# Fitting a nanobody to the strands of a DRBM domain-containing protein

An exposed face of beta strands poses a mixed chemical problem. Aromatic and aliphatic side chains that favor burial lie beside charged ones that need water or a polar partner, and a binder must accommodate both. The site here belonged to a DRBM domain-containing protein from Suillineae, and the sequence used may represent a single domain.

Target: MPPSEHYRMGLNNLLQRRYGAGAANHLRWESFRTGTDHFPTWTFIAYVDGFEYGRGCGRDQGTAKEVAAEGTLSQLRRQWGHLF

Starting nanobody: QVQLQESGGGLVQAGGSLRLSCAASGIILSENRTAWYRQTPGKQRERIAIIFRDGGALYVDSVKGRFTISRDDAKNTMYLQMNSLIPEDTAVYYCNLRRFFPFGADDFWGRGTQVTVSS

Predicted starting complex, target first:
Amino acid sequence: MPPSEHYRMGLNNLLQRRYGAGAANHLRWESFRTGTDHFPTWTFIAYVDGFEYGRGCGRDQGTAKEVAAEGTLSQLRRQWGHLF
Amino acid sequence: QVQLQESGGGLVQAGGSLRLSCAASGIILSENRTAWYRQTPGKQRERIAIIFRDGGALYVDSVKGRFTISRDDAKNTMYLQMNSLIPEDTAVYYCNLRRFFPFGADDFWGRGTQVTVSS
């Protein structure tokens, strides 16, 4: 299966290892669109405990969210490497 | 021109309550991330409460359960209800609006309002 949510799944798994039950409550997404209706750019921002950890852009929401998830996962692995 | 103006600060006895307001012009609060910060002399400005575009809120542990952030979209005004105040809450309180771009953000700040909690 080509995972359209590859990094989001990895991010969710890491958060589950860190926080256990209720891990989803620590992650929040915001998004916005710039450009025109015909030529949109979507931006997603991932927050962990209210702090931005990753941001991604793309022509559609799924692409932008995966880029944001990739950056977030990378930063958390660096920051939390000592805990695992 | 974006302007944020805080009001509602003052002197209050420990155990008391205050409600801070942040009125915005030139920008719509509900379309942006908004937050309350506070600062004591010699320390970094601390974000204590945040309200997201969808209305969800987060708080730092030191104010959780005592403070409530809220927004009145019709008045384009954000609030901070502060209950059970303690002297450690003494600070200048600032409202903040962050407007995101794909690769950056603008921060807008009010001038701040002093809150002083006496024992």
């Amino acid at each position: 299966m080509p995972p359209s949510e590859h990094y989001r799944m990895g991010l969710n798994n890491l958060l589950q290892r860190r926080y256990g039950a209720g891990a989803a409550n620590h992650l929040r997404w915001e998004s916005f669109r710039t450009g025109t209706d015909h030529f949109p750019t979507w931006t997603f921002i991932a927050y962990v405990d209210g702090f931005e950890y990753g941001r991604g852009c793309g022509r559609d929401q799924g692409t932008a969210k995966e880029v944001a998830a990739e950056g977030t996962l990378s930063q958390l692995r660096r920051q939390w490497g000592h805990l695992f | 021109q974006v302007q944020l103006q805080e009001s509602g600060g003052g002197l209050v006895q420990a155990g008391g309550s205050l409600r801070l307001s942040c009125a915005a012009s030139g920008i719509i609060l509900s379309e942006n991330r908004t937050a309350w910060y506070r600062q004591t002399p010699g320390k970094q400005r601390e974000r204590i409460a945040i309200i997201f575009r969808d209305g969800g809120a987060l708080y730092v542990d030191s104010v959780k359960g005592r403070f409530t952030i809220s927004r009145d979209d019709a008045k384009n005004t954000m609030y901070l209800q502060m209950n059970s105040l303690i002297p450690e809450d003494t600070a200048v309180y600032y409202c903040n609006l962050r407007r995101f771009f794909p690769f950056g953000a603008d921060d807008f700040w009010g001038r701040g309002t002093q809150v002083t909690v006496s024992s």

Numbering runs sequentially along each chain, without an antibody scheme. However plausible, all structures and binding effects described here were computed, not measured. Each mutant was made from and compared with the template, meaning the best design up to that point.

## Mutant 1: R33->L/F52->D

R33->L in CDR1 with F52->D in CDR2 gave a large predicted loss. In the template, F52 lay against target R28, E30 and Y47, while R33 only grazed the last two. The mutant could not be placed reliably. Aspartate probably sacrificed the ring's packing while bringing negative charge near target E30.

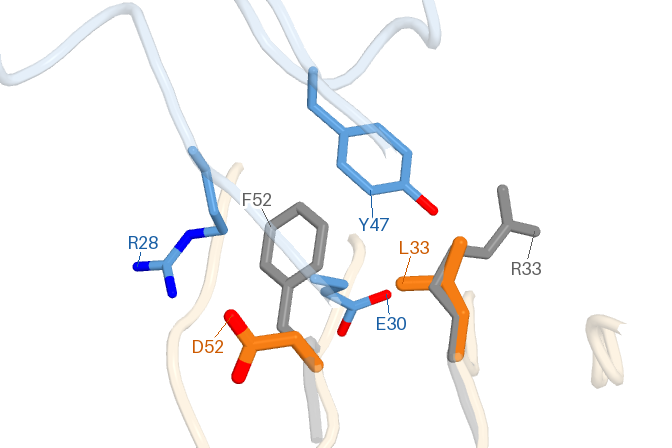
R33->L/F52->D overlaid on the template's pose, with old side chains gray, new ones orange, and target R28, E30 and Y47 blue. Only one of the repeated predictions is pictured each time, with dashes for its possible hydrogen bonds; the text goes by what most predictions agree on, which may be fewer bonds.

## Mutant 2: F52->H/G104->Y

F52->H/G104->Y scored far below the template. G104, in CDR3, had made a backbone hydrogen bond to target R55. No dependable pose emerged, so either the more polar ring at 52 or the bulk at 104 could have been responsible.

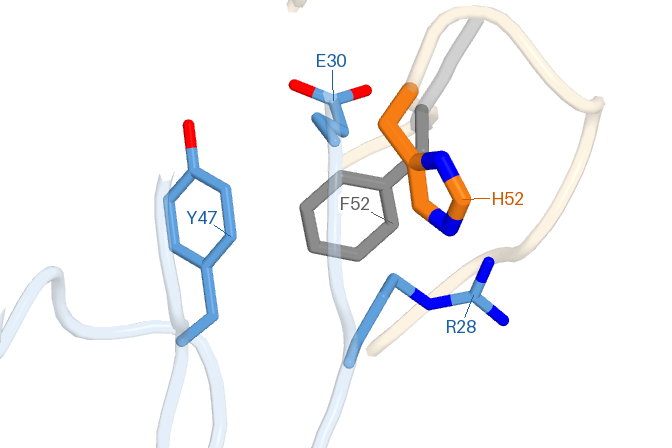
F52->H overlaid on the template's pose near target R28, E30 and Y47.

## Mutant 3: G56->F/F103->Y

G56->F in CDR2 with F103->Y in CDR3 was predicted to be harmful. G56 had skimmed target R28, and F103 had rested on target C57. Both replacements added bulk, but the mutant's uncertain placement left the cause unresolved.

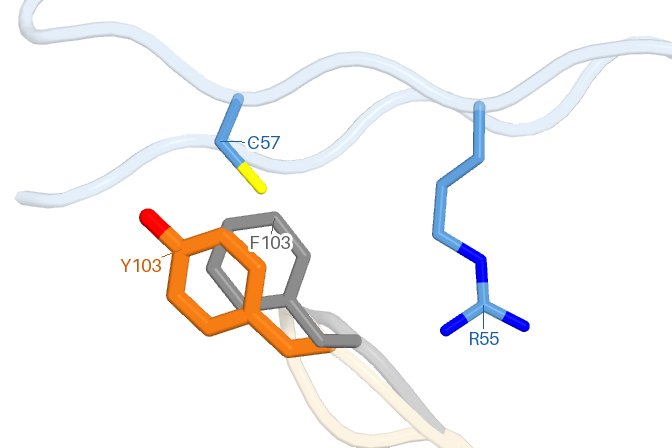
F103->Y beside target R55 and C57.

## Mutant 4: R33->I/F52->L

A large predicted loss followed R33->I/F52->L, again without a reliable pose. Leucine kept position 52 hydrophobic, suggesting that the flat ring mattered against target R28 and Y47, although this pair could not separate the two replacements.

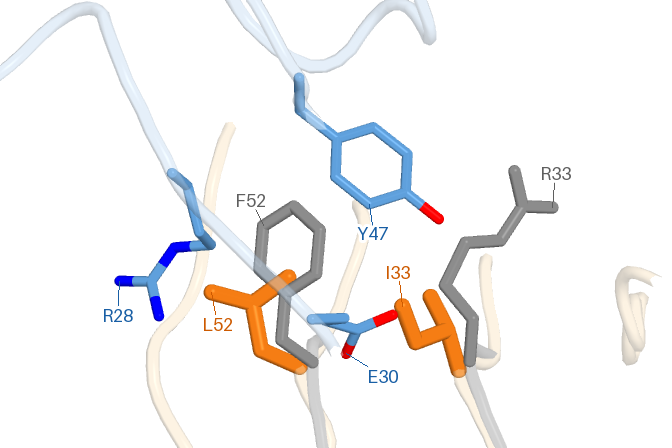
R33->I/F52->L overlaid on the template's pose near target R28, E30 and Y47.

## Mutant 5: F100->N/F101->S

The CDR3 pair F100->N/F101->S scored above the template and was carried forward. N100 preserved phenylalanine's packing against target F32 and I45 and hydrogen-bonded to target R55, which the ring had simply leaned on. S101 kept the backbone hydrogen bond to target R55, an interaction requiring no ring. Elsewhere, binder R53 gained a salt bridge to target E30. The added polar pairings plausibly helped, but neither replacement could be credited alone.

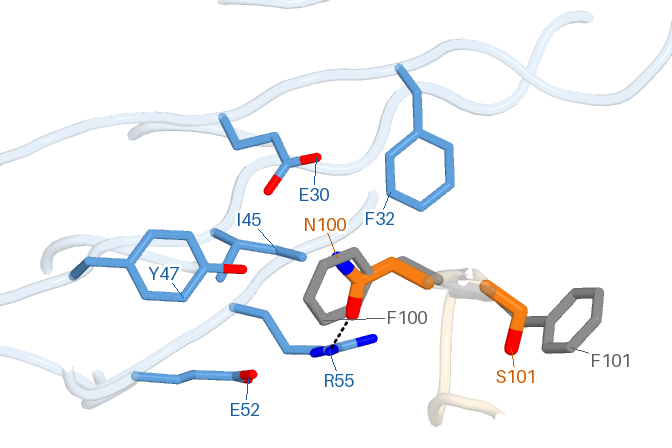
F100->N/F101->S among target E30, F32, I45, Y47, E52 and R55.

## Mutant 6: R53->L/P102->E

R53->L in CDR2 with P102->E in CDR3 was predicted to be very harmful. Leucine still lay against target E30 and bonded to it through the backbone, but lost arginine's salt bridge and its hydrogen bond to the target S31 backbone. E102 exchanged proline's contact with target F32 for a hydrogen bond to target T34 and packing against target C57. These apparently made poor compensation.

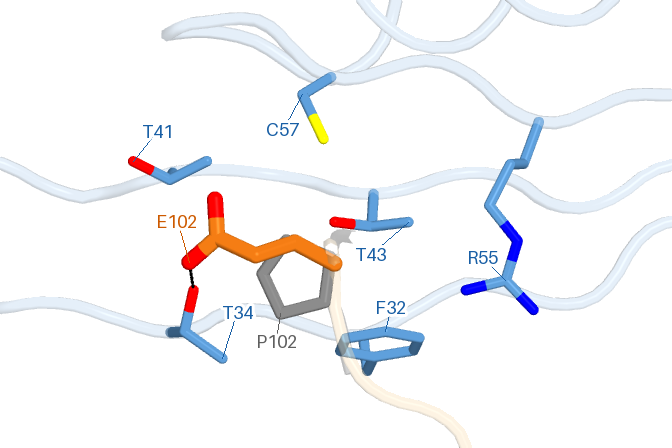
P102->E near target F32, T34 and C57.

## Mutant 7: L29->V/T34->M

The binder's CDR1 replacements L29->V/T34->M brought a predicted gain, and both entered the template. Neither position touched the target consistently before or after, so the contacts did not explain the result. An effect on the nanobody's own packing was possible.

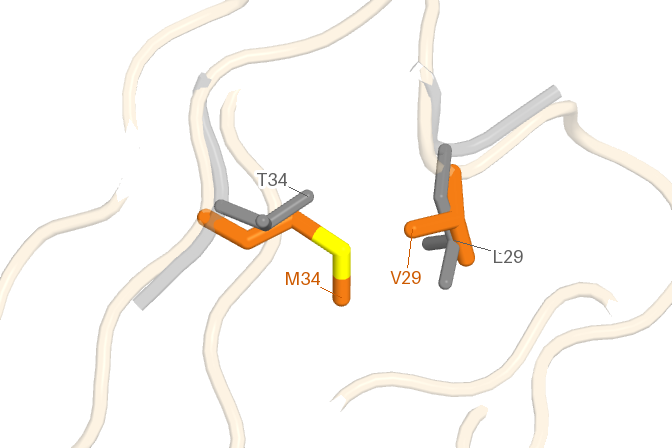
L29->V/T34->M, with no target residue close enough to draw.

## Mutant 8: G56->P/F103->L

G56->P/F103->L scored below the template. Proline made fuller contact with target R28 than glycine had, while L103 left target C57 and only brushed target R55. The cost may have come from that lost packing or from proline constraining CDR2.

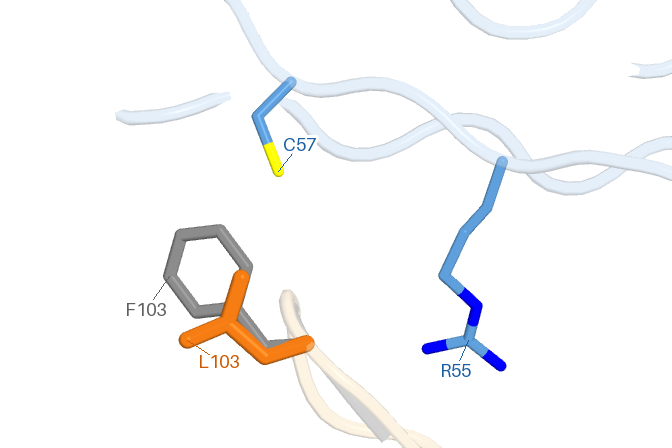
F103->L beside target R55 and C57.

## Mutant 9: F103->Y/G104->Y

F103->Y/G104->Y produced a large predicted loss. Y104 retained the backbone bond to target R55, but Y103 lost contact with target C57. Binder N100 also lost its packing against target I45 and the hydrogen bonds it made in this template to target Y47 and R55, although binder R33 settled against target Y47. Adjacent tyrosines may have distorted CDR3.

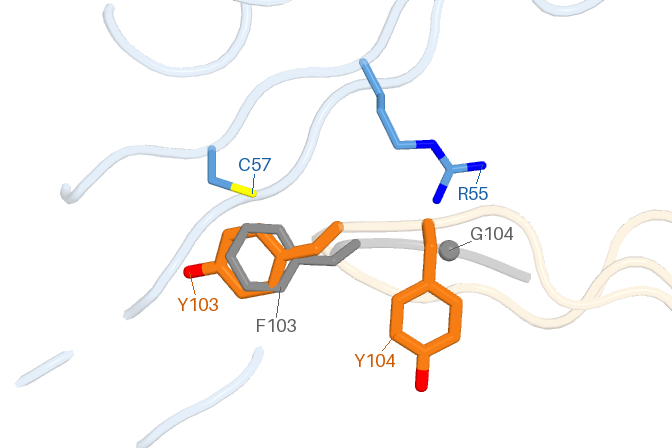
F103->Y/G104->Y beside target R55 and C57.

## Mutant 10: F52->P/G56->F

With F52->P/G56->F, the design scored far below the template. No trustworthy pose was found. Proline removed the ring that had covered target R28 and Y47, and both replacements could have altered the CDR2 backbone.

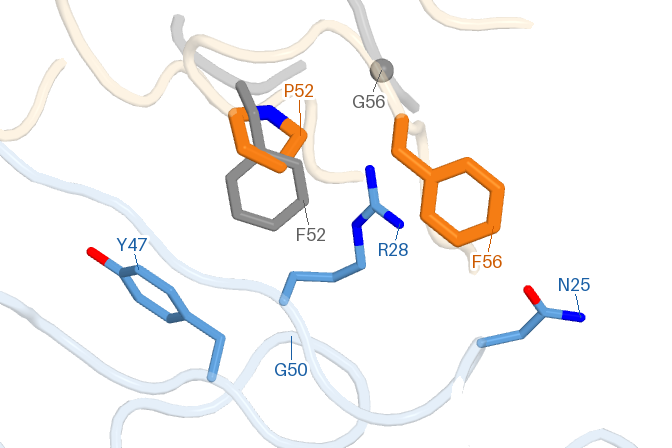
F52->P/G56->F near target N25, R28, Y47 and G50.

## Mutant 11: F52->M/D54->N

The CDR2 pair F52->M/D54->N was predicted to be strongly harmful. Methionine kept contact with target Y47 but not R28, and neutral N54 gave up the salt bridge to target R28, merely grazing target W29. Binder R33 gained packing against target Y47, while framework R47 lost a bond to the target D49 backbone. Depriving target R28 of two partners was the likely cost.

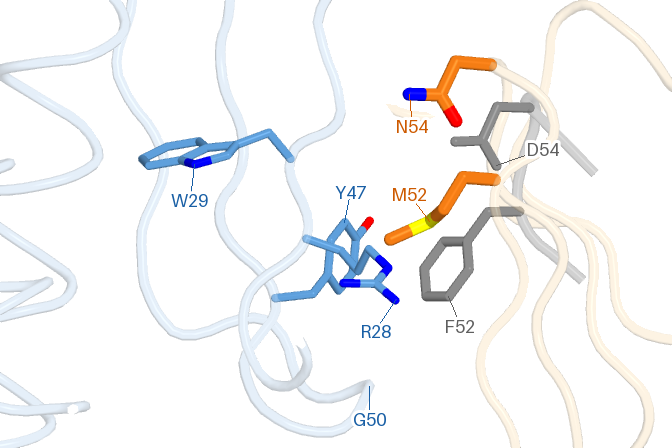
F52->M/D54->N near target R28, W29, Y47 and G50.

## Mutant 12: P102->D/G104->D

P102->D/G104->D led to a large predicted loss. D102 replaced proline's packing against target F32 and T34 with a hydrogen bond to the latter, while D104 kept the backbone bond to target R55. As in mutant 6, an acid seemed a poor substitute for proline's nonpolar ring. The two carboxylates may also have repelled each other.

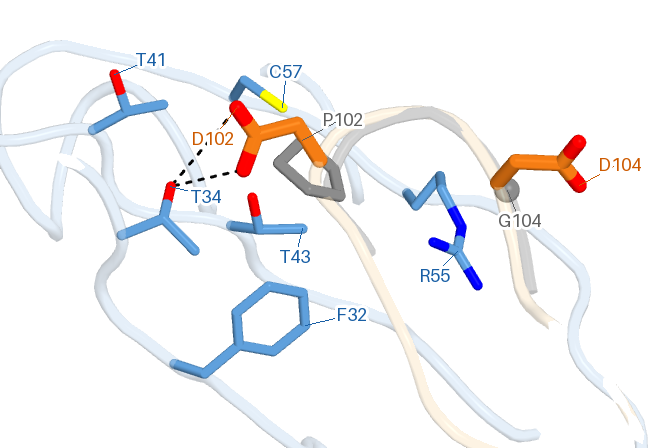
P102->D/G104->D near target F32, T34 and R55.

## Mutant 13: F103->N/G104->P

F103->N/G104->P scored far below the template. N103 lost the contact with target C57 and found no steady alternative. P104, lacking an amide hydrogen, rested against target R55 without glycine's backbone bond. Binder N100 and R33 underwent the same contact changes as in mutant 9, again suggesting a disturbed CDR3.

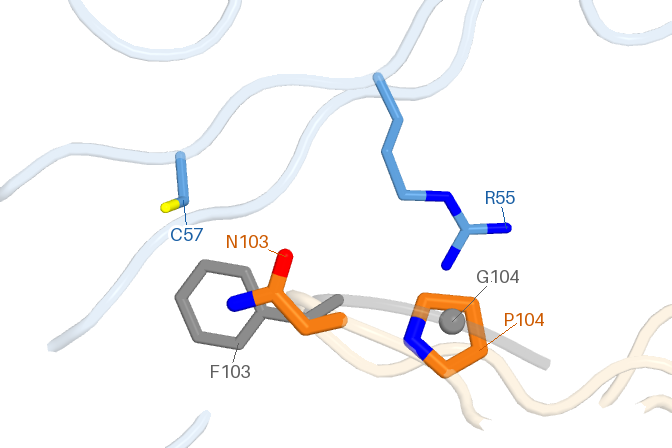
F103->N/G104->P beside target R55 and C57.

## Mutant 14: F52->M/F103->I

The predicted loss from F52->M/F103->I was large. Methionine again reached target Y47 but not R28, and I103 traded packing against target C57 for a glancing contact with target R55. With binder D54 intact, the result hinted that its charge could not make up for the missing rings.

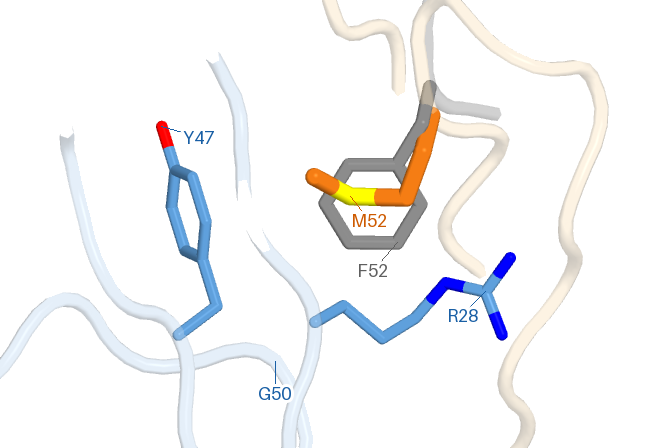
F52->M near target R28, Y47 and G50.

## Mutant 15: R33->I/F103->Y

R33->I/F103->Y was predicted to be helpful and became the template. Whereas R33 had only skimmed target Y47 and G50, isoleucine nestled against target E30 and Y47. Y103 maintained the contact with target C57. A compact hydrophobe at 33 was a plausible source of the gain, though it was not isolated. Both replacements had appeared in losing mutants, shifting suspicion toward their partners there.

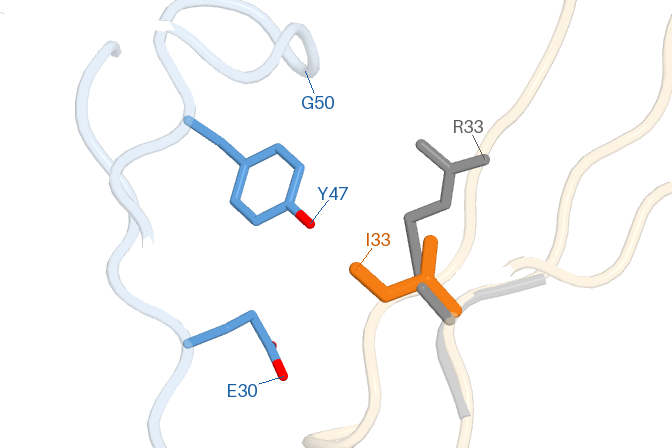
R33->I near target E30, Y47 and G50.

## Mutant 16: I50->L/D54->G

I50->L/D54->G, both in CDR2, gave a predicted loss. Binder position 50 made only marginal contact with target G50 in either form. Glycine at 54 eliminated the salt bridge to target R28, the likelier cause.

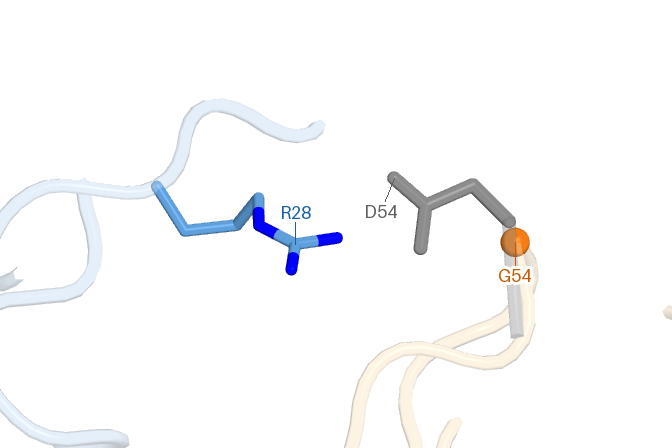
D54->G beside target R28.

## Mutant 17: I50->L/Y103->L

I50->L/Y103->L scored about level with the template, which was retained. L50 still grazed target G50, while L103 left target C57 and brushed target R55. Unless the effects cancelled, both replacements were harmless, implicating D54->G in mutant 16 and G56->P in mutant 8.

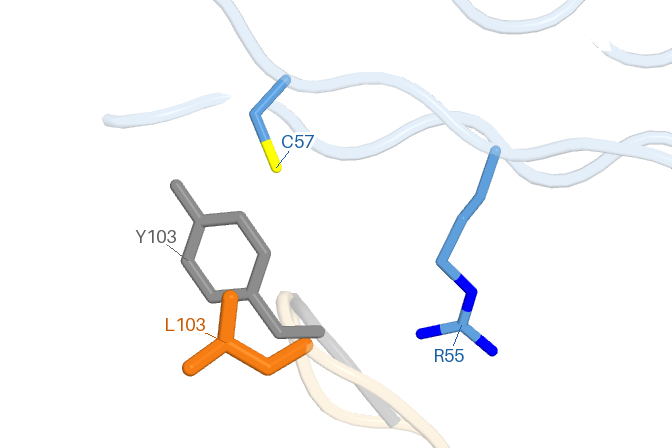
Y103->L beside target R55 and C57.

## What the target wants from a binder

Mutant 15 was the best design and scored far above the start, with a moderately confident predicted interface. It carried L29->V/R33->I/T34->M/F100->N/F101->S/F103->Y.

Final nanobody: QVQLQESGGGLVQAGGSLRLSCAASGIIVSENIMAWYRQTPGKQRERIAIIFRDGGALYVDSVKGRFTISRDDAKNTMYLQMNSLIPEDTAVYYCNLRRNSPYGADDFWGRGTQVTVSS

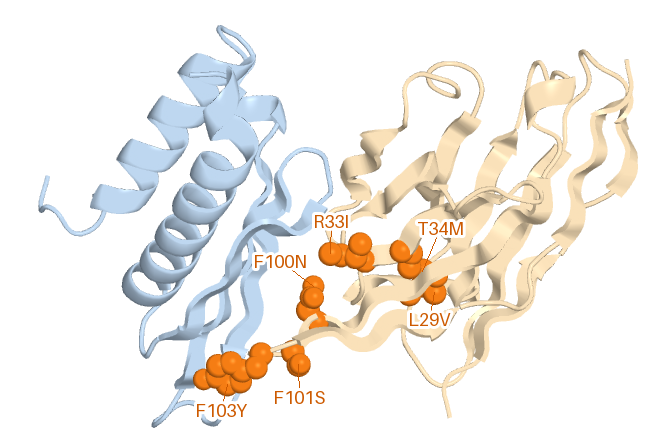
The final complex, with the target pale blue, the binder pale orange and side chains differing from the start as orange spheres.

In CDR2, the predictions favored phenylalanine at 52 against target R28 and Y47, alongside complementary charges: binder R53 for target E30 and binder D54 for target R28. A compact hydrophobe at 33 extended this patch, while framework R47 bonded to the backbone of target D49 and G50.

In CDR3, they favored a small amide at 100 that could both pack and hydrogen-bond, proline at 102 against target F32, and backbone bonds from S101 and G104 to target R55. Position 103 appeared more tolerant, accepting phenylalanine, tyrosine or leucine in suitable backgrounds.

Because replacements came in pairs, these individual preferences remained inferences. Still, the predictions consistently went against designs that replaced binder F52, removed the charge at 53 or 54, put an acid at 102, or gave up glycine at 56 or 104.